Client: The target is a carboxypeptidase regulatory-like domain-containing protein from Singulisphaera.

Target sequence: MRRYPAFAGALLLPLFTCSCGNGAPRDAAVYPVSGQVVVDGKPAQGVVVRFHLLNQYRDPDVPPPSARTDSSGRFQLKTEAGEPGAPAGQYVATFLWPAAVGGRDRLANAFAEPEESGFVALVEDKAVELPPFVLRMNRKR

Starting nanobody sequence: EVQLVESGGGLVQTGDSLRLSCAASGSISGFFMPAWFRQAPGKQRELVARVFLDGGIKYADFAKVRFTISRDTAKQTVYLQMSSLRPEDTAVYYCAVLLQGEHYWGQGTQVTVSS

Here is the predicted structure of the unmutated complex.
């Protein structure tokens, strides 16, 4: 995904078939996204949440918006650049719950990959409070 | 609240084709990942084919050439077209859907391929 600078200068630089798309695409509008993670019926603190664009999670242009849940299991997404929220779009949500700093995933990687998570979220052109993501620790991949 | 009902199974001869259908009842709002699994007697259930959320498809090695998964979103129906059937394809075939983190399973439809 990219950018379309088509201008005469390209004829003088044959090495620039490099497709560094648009130079400075205008800030895709970012809309606040909040939600909660519940594991086995209880709010889960310290869950790493990532939102992968549905149409490009196999070959993403940029790191996904992400968050870490607080003591009530709640999160607010931030983009890689630190902006609060996410662009409008359809996302696959993934979850990792480290047992300790650098520890193994308490969810046994059941929700770690977009292909296997099975959670979809819609971000429209407005702030959104998503329904809780309800996870079970014994869900098989 | 999702219920899946498979149909199209039966007894066929080696070399025949068969089309399985999986109809979802109830409201499936949003996006889901349909799949077909099969289980032969005494064996573990195994993936046959899956459609990912972006439309990509994965087939088991035994199915790559002979089977085709497809879906009709308007009808909330998933299909498995099976060609060049062999006795080793004899199994109960299960439709499955991964929706909002949970797997939903149909009851299964028997496919029996005789020599």
């Amino acid at each position: 995904m990219r950018r379309y600078p088509a201008f005469a200068g390209a004829l003088l630089l044959p090495l620039f078939t490099c497709s560094c798309g648009n130079g400075a695409p205008r800030d895709a509008a970012v809309y606040p996204v909040s939600g909660q993670v519940v594991v086995d019926g209880k709010p889960a603190q310290g869950v790493v949440v990532r939102f992968h664009l549905l149409n490009q999670y196999r070959d993403p242009d940029v790191p996904p918006p992400s968050a870490r849940t607080d003591s009530s299991g709640r999160f607010q997404l931030k983009t890689e650049a630190g902006e609060p929220g996410a662009p409008a779009g359809q996302y696959v949500a993934t979850f990792l719950w480290p047992a300790a700093v650098g520890g193994r995933d308490r969810l046994a990687n059941a929700f770690a990959e977009p292909e296997e998570s099975g959670f979809v979220a819609l971000v429209e052109d407005k702030a959104v409070e998503l329904p809780p993501f309800v996870l079970r620790m014994n869900r098989k991949r | 609240e999702v219920q899946l009902v498979e149909s199209g199974g039966g007894l066929v001869q080696t070399g025949d084709s068969l089309r399985l259908s999986c109809a979802a009842s109830g409201s499936i709002s949003g996006f889901f990942m349909p799949a077909w699994f099969r289980q032969a007697p005494g064996k573990q259930r195994e993936l046959v084919a899956r459609v990912f959320l972006d439309g990509g498809i994965k087939y088991a090695d035994f199915a790559k050439v002979r089977f085709t998964i497809s879906r009709d979103t308007a009808k909330q129906t998933v299909y498995l077209q099976m060609s060049s059937l062999r006795p080793e394809d004899t199994a109960v075939y299960y439709c499955a859907v991964l929706l909002q983190g949970e797997h939903y399973w149909g009851q299964g439809t028997q496919v029996t391929v005789s020599s």

Consultant: All the structures and binding outcomes we discuss are computed predictions, not measurements.

Client: The first step is L98H in the binder's CDR3, where Leu98 rests against target Glu116 and Gly118. What happens?

Consultant: Predicted affinity decreases, so leucine stays. The variant has no reliable pose, but a polar ring may suit this spot less well than a nonpolar side chain.

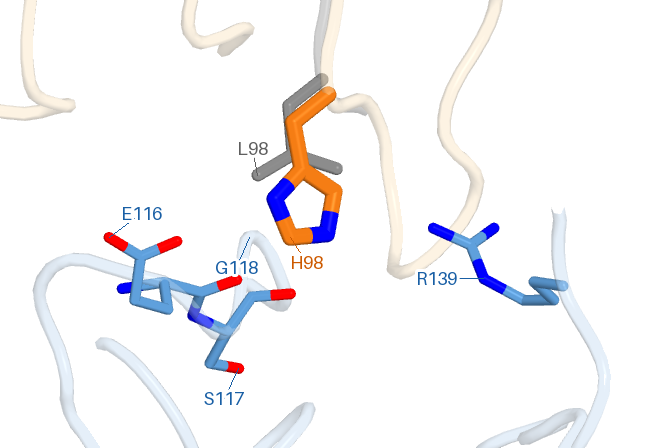
L98H, with the old side chain in gray, the new one in orange, and target Glu116, Ser117, Gly118 and Arg139 in blue. These views use one predicted model apiece and draw its polar contacts as dashes; the text goes by what most predictions agree on, which may be fewer bonds.

Client: What about L98E, replacing the same leucine?

Consultant: This is expected to be a weaker binder and is dropped. Its placement is uncertain, though a negative charge near target Glu116 could be unfavorable.

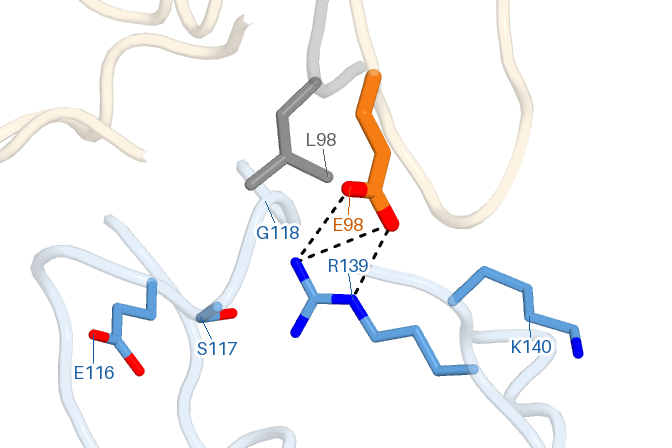
L98E beside target Glu116, Ser117, Gly118, Arg139 and Lys140.

Client: In CDR1, binder Gly30 has no consistent contact with the target. How does G30T fare?

Consultant: Computed binding is essentially unchanged, and glycine is retained. Threonine makes no lasting contact either, which probably explains the indifference.

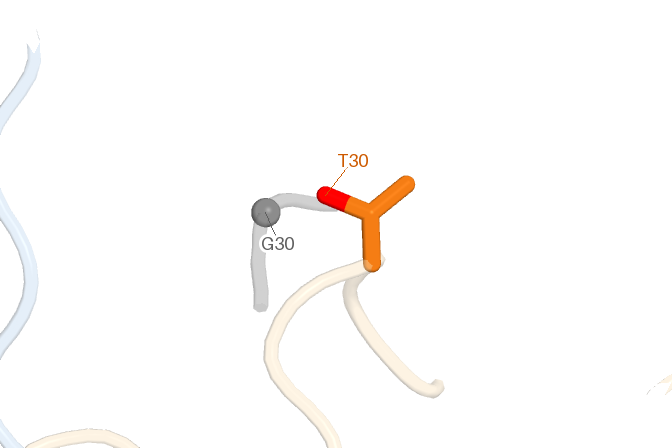
G30T, with no target residue near enough to be drawn.

Client: And H103Y? Binder His103, in CDR3, only grazes target Arg139, Lys140 and Arg141.

Consultant: Predicted affinity increases, making this the best design so far. Tyr103 lies against target Arg139 and Arg141, and binder Leu53 gains a backbone hydrogen bond to target Tyr57. The larger aromatic ring plausibly offers the arginines a better surface to lean on.

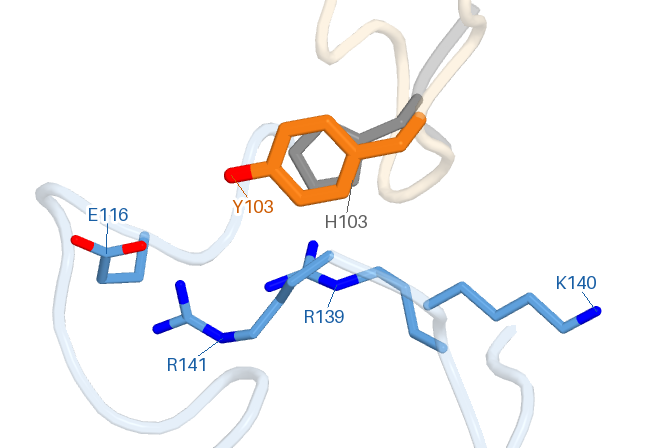
H103Y with target Glu116, Arg139, Lys140 and Arg141.

Client: With Tyr103 in place, binder Leu98 touches target Gly118. What does L98I do?

Consultant: Computed binding goes down, so the replacement is discarded. No dependable pose emerges. Isoleucine matches leucine in size and is also nonpolar, which suggests that the position of the branch matters.

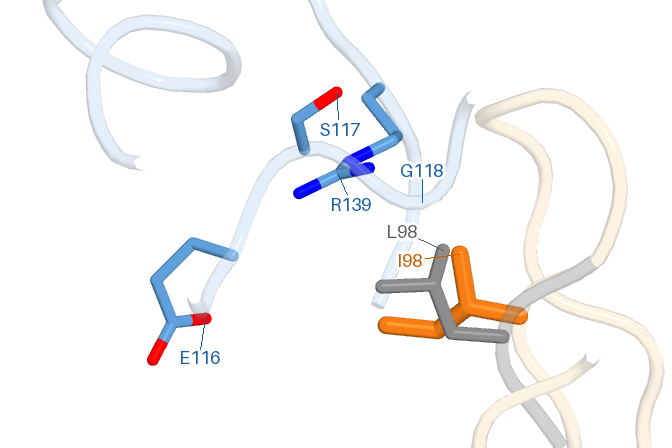
L98I near target Glu116, Ser117, Gly118 and Arg139.

Client: The backbone of binder Gly101, in CDR3, hydrogen-bonds to the backbone of target Gly118 and to target Arg139. What follows from G101D?

Consultant: It is predicted to destabilize the complex greatly, and glycine stays. The new contacts cannot be assigned, but such a close backbone approach may leave little room for a side chain.

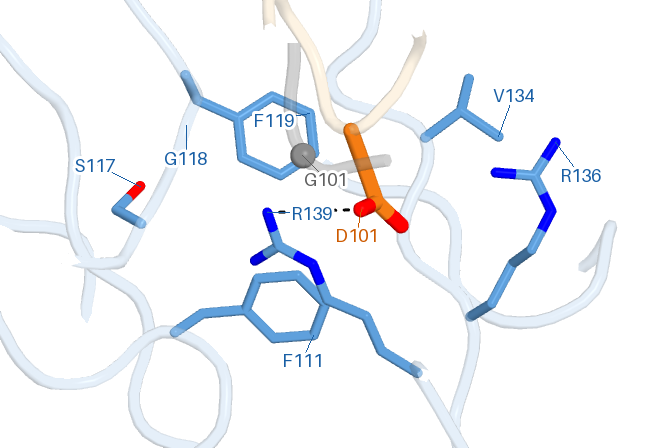
G101D among target Phe111, Ser117, Gly118, Phe119, Val134, Arg136 and Arg139.

Client: The next step pairs G56V and K58E in CDR2. Binder Gly56 just brushes target Arg58, while the binder's own Lys58 has no persistent partner. What is the result?

Consultant: The variant is expected to be a much stronger binder, and both replacements carry forward. Val56 settles against target Arg58, while Glu58 finds no regular contact. Target Tyr57 now hydrogen-bonds with binder Asp54 instead of the binder's Leu53 backbone. Added packing could help, as could a more negative loop facing an arginine, but neither replacement can be credited alone.

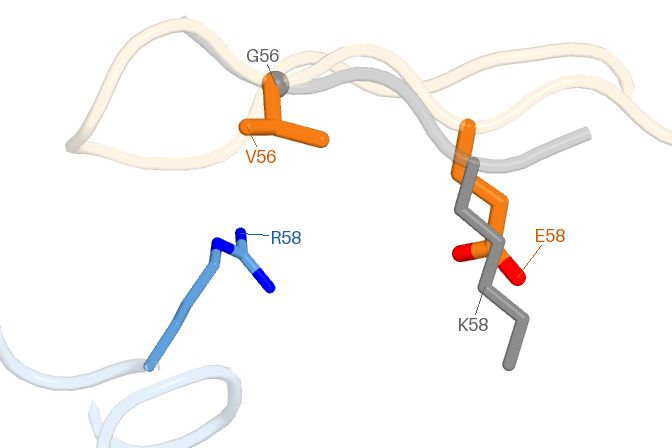
G56V and K58E with target Arg58.

Client: How does G101D behave in this new background, where binder Gly101 still bonds to target Gly118 and Arg139?

Consultant: Predicted affinity decreases sharply, again without a trustworthy pose, and it is dropped. The CDR2 changes apparently do not relax the preference for glycine.

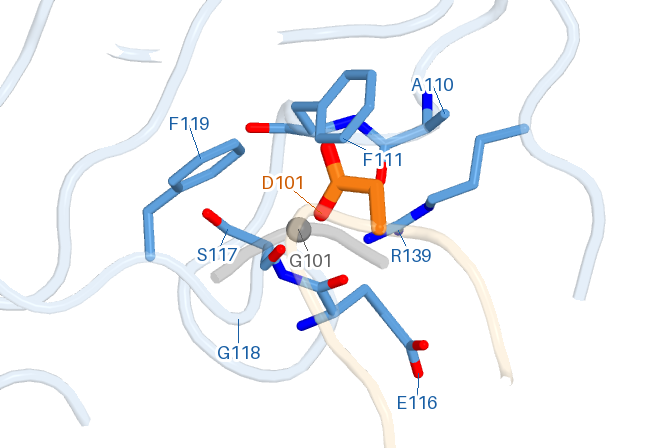
G101D laid onto the earlier design's pose, with target Ala110, Phe111, Glu116, Ser117, Gly118, Phe119 and Arg139.

Client: What about L98A together with G101K? Both original residues contact target Gly118, and the glycine also bonds to target Arg139.

Consultant: Computed binding goes down steeply, and neither is kept. The binding geometry is unresolved. Alanine may give up packing and lysine may crowd the backbone pairing, but their effects cannot be separated.

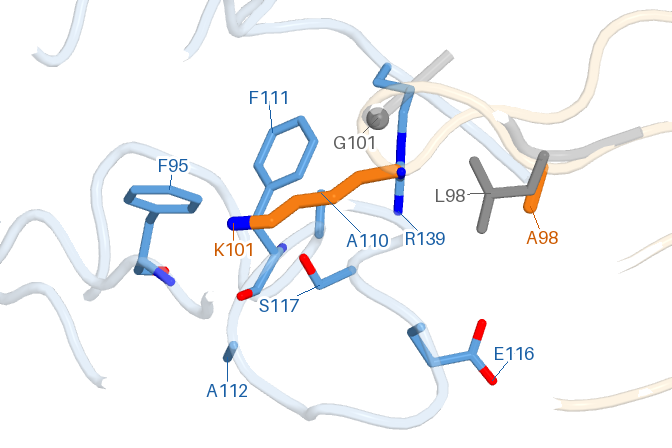
L98A and G101K laid onto the earlier design's pose, with target Phe95, Ala110, Phe111, Ala112, Glu116, Ser117 and Arg139.

Client: And L98F alone, at the binder leucine lying on target Gly118?

Consultant: That is expected to be a far weaker binder, so leucine remains. There is no convincing pose to inspect. Since histidine, glutamate and isoleucine also fall short, the site seems to favor leucine's shape over hydrophobicity as such.

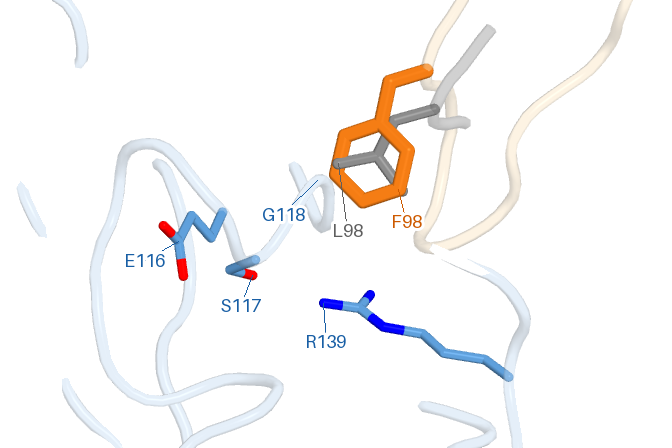
L98F alongside target Glu116, Ser117, Gly118 and Arg139.

Client: Binder Phe31, in CDR1, sits against target Leu54, Gln90 and Val120. What does F31E bring?

Consultant: A large decrease in predicted affinity, so it is set aside. Glu31 keeps only the contact with target Val120, and binder Asp54 loses its hold on target Tyr57 and Arg58. A charge on this mostly nonpolar patch is probably costly and may unsettle the neighboring loop.

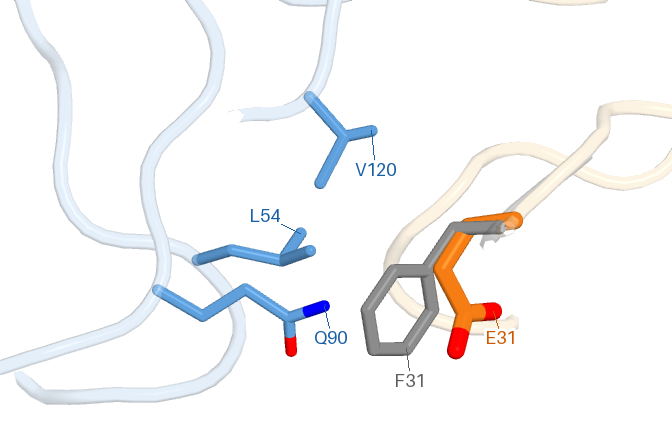
F31E facing target Leu54, Gln90 and Val120.

Client: Suppose V56Y is combined with G101K. Binder Val56 touches target Arg58, and binder Gly101 bonds to target Gly118 and Arg139.

Consultant: The pair is predicted to destabilize the complex severely and is not adopted. The variant cannot be placed with confidence. Losing glycine might be enough to explain this, so it says little about Tyr56.

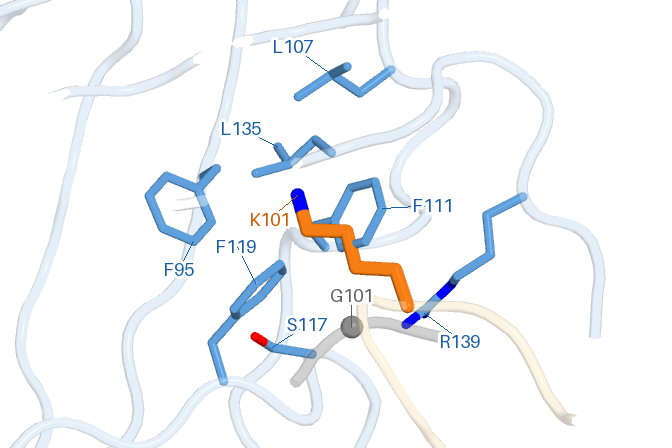
G101K laid onto the earlier design's pose, with target Phe95, Leu107, Phe111, Ser117, Phe119, Leu135 and Arg139.

Client: In CDR2, binder Asp54 forms a salt bridge with target Arg58, and both touches and hydrogen-bonds to target Tyr57. How about D54Y?

Consultant: Computed binding goes down a long way, and aspartate stays. No reliable pose is available, but a neutral tyrosine cannot form the salt bridge, and its ring may be too bulky here.

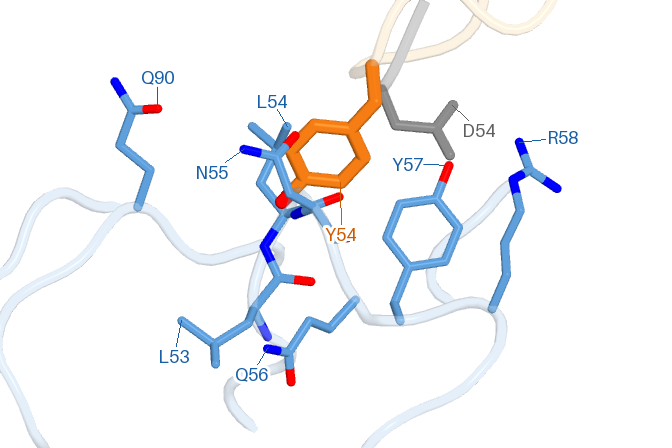
D54Y laid onto the earlier design's pose, with target Leu53, Leu54, Asn55, Gln56, Tyr57, Arg58 and Gln90.

Client: What happens with P34T? Binder Pro34, in CDR1, makes no sustained target contact.

Consultant: It is predicted to stabilize the complex and joins the best design so far. Thr34 has no regular target partner either, but the contacts nearby shift. Binder Phe31 leaves target Leu54, Gln90 and Val120, while binder Phe32 engages target Val92, Pro114 and Glu115. Removing proline's backbone restraint may let the loop sit more favorably.

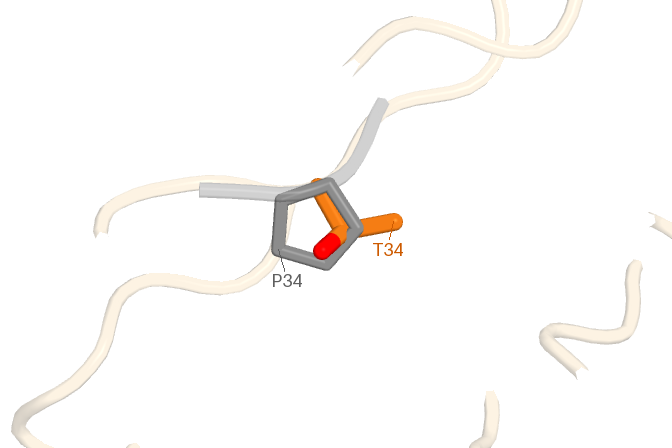
P34T, with no target residue close enough to show.

Client: And G101S, at the binder glycine that bonds to target Gly118 and Arg139?

Consultant: Predicted affinity decreases greatly, so glycine is kept. Ser101 preserves both backbone hydrogen bonds and adds contact with target Phe119, but binder Arg50 loses its salt bridge to target Glu115. The local contacts do not explain the drop. Perhaps even a small side chain strains the loop or shifts the binder.

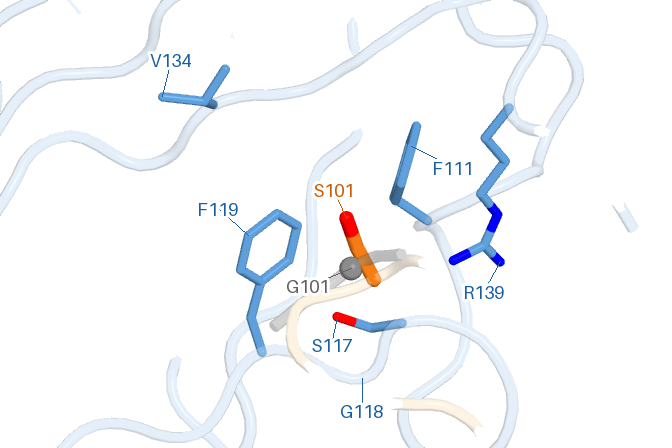
G101S amid target Phe111, Ser117, Gly118, Phe119, Val134 and Arg139.

Client: Which design comes out best overall?

Consultant: The one carrying P34T, G56V, K58E and H103Y. It is expected to be a much stronger binder than the starting nanobody, and its interface is modelled with confidence.

Its sequence is: EVQLVESGGGLVQTGDSLRLSCAASGSISGFFMTAWFRQAPGKQRELVARVFLDGVIEYADFAKVRFTISRDTAKQTVYLQMSSLRPEDTAVYYCAVLLQGEYYWGQGTQVTVSS

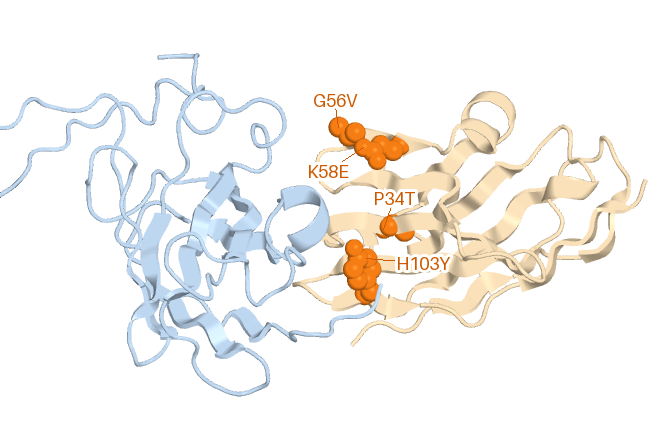
The whole final complex, with the target in pale blue, the binder in pale orange, and side chains that differ from the start as orange spheres.

Client: So what does this target want from a binder?

Consultant: The predictions favor a CDR3 that pairs backbone to backbone with target Gly118 through Gln100 and Gly101, with glycine preferred at 101 and leucine at 98. Binder Gln100 also contacts target Phe119 and Val120, and binder Glu102 forms a salt bridge with target Arg136, though neither position is varied here. Tyrosine at binder position 103 suits target Arg139 and Arg141.

In CDR2, they favor meeting target Arg58 with the negative charge of Asp54, alongside packing from Phe52 and Val56. Binder Leu53 covers target Leu54 and Val120, and binder Arg50 pairs with target Glu115 and Glu116. Binder Val56 and Glu58 are supported only as a pair, and some like charges remain close: binder Glu58 to target Glu115, and binder Arg50 to target Arg141.

In CDR1, they favor an aromatic ring on the nonpolar surface around target Val120, supplied by Phe32 once threonine occupies position 34. On the binder, the predictions argue against adding a side chain at 101, reshaping Leu98, putting an acid at 31, or trading Asp54 for a bulky neutral ring.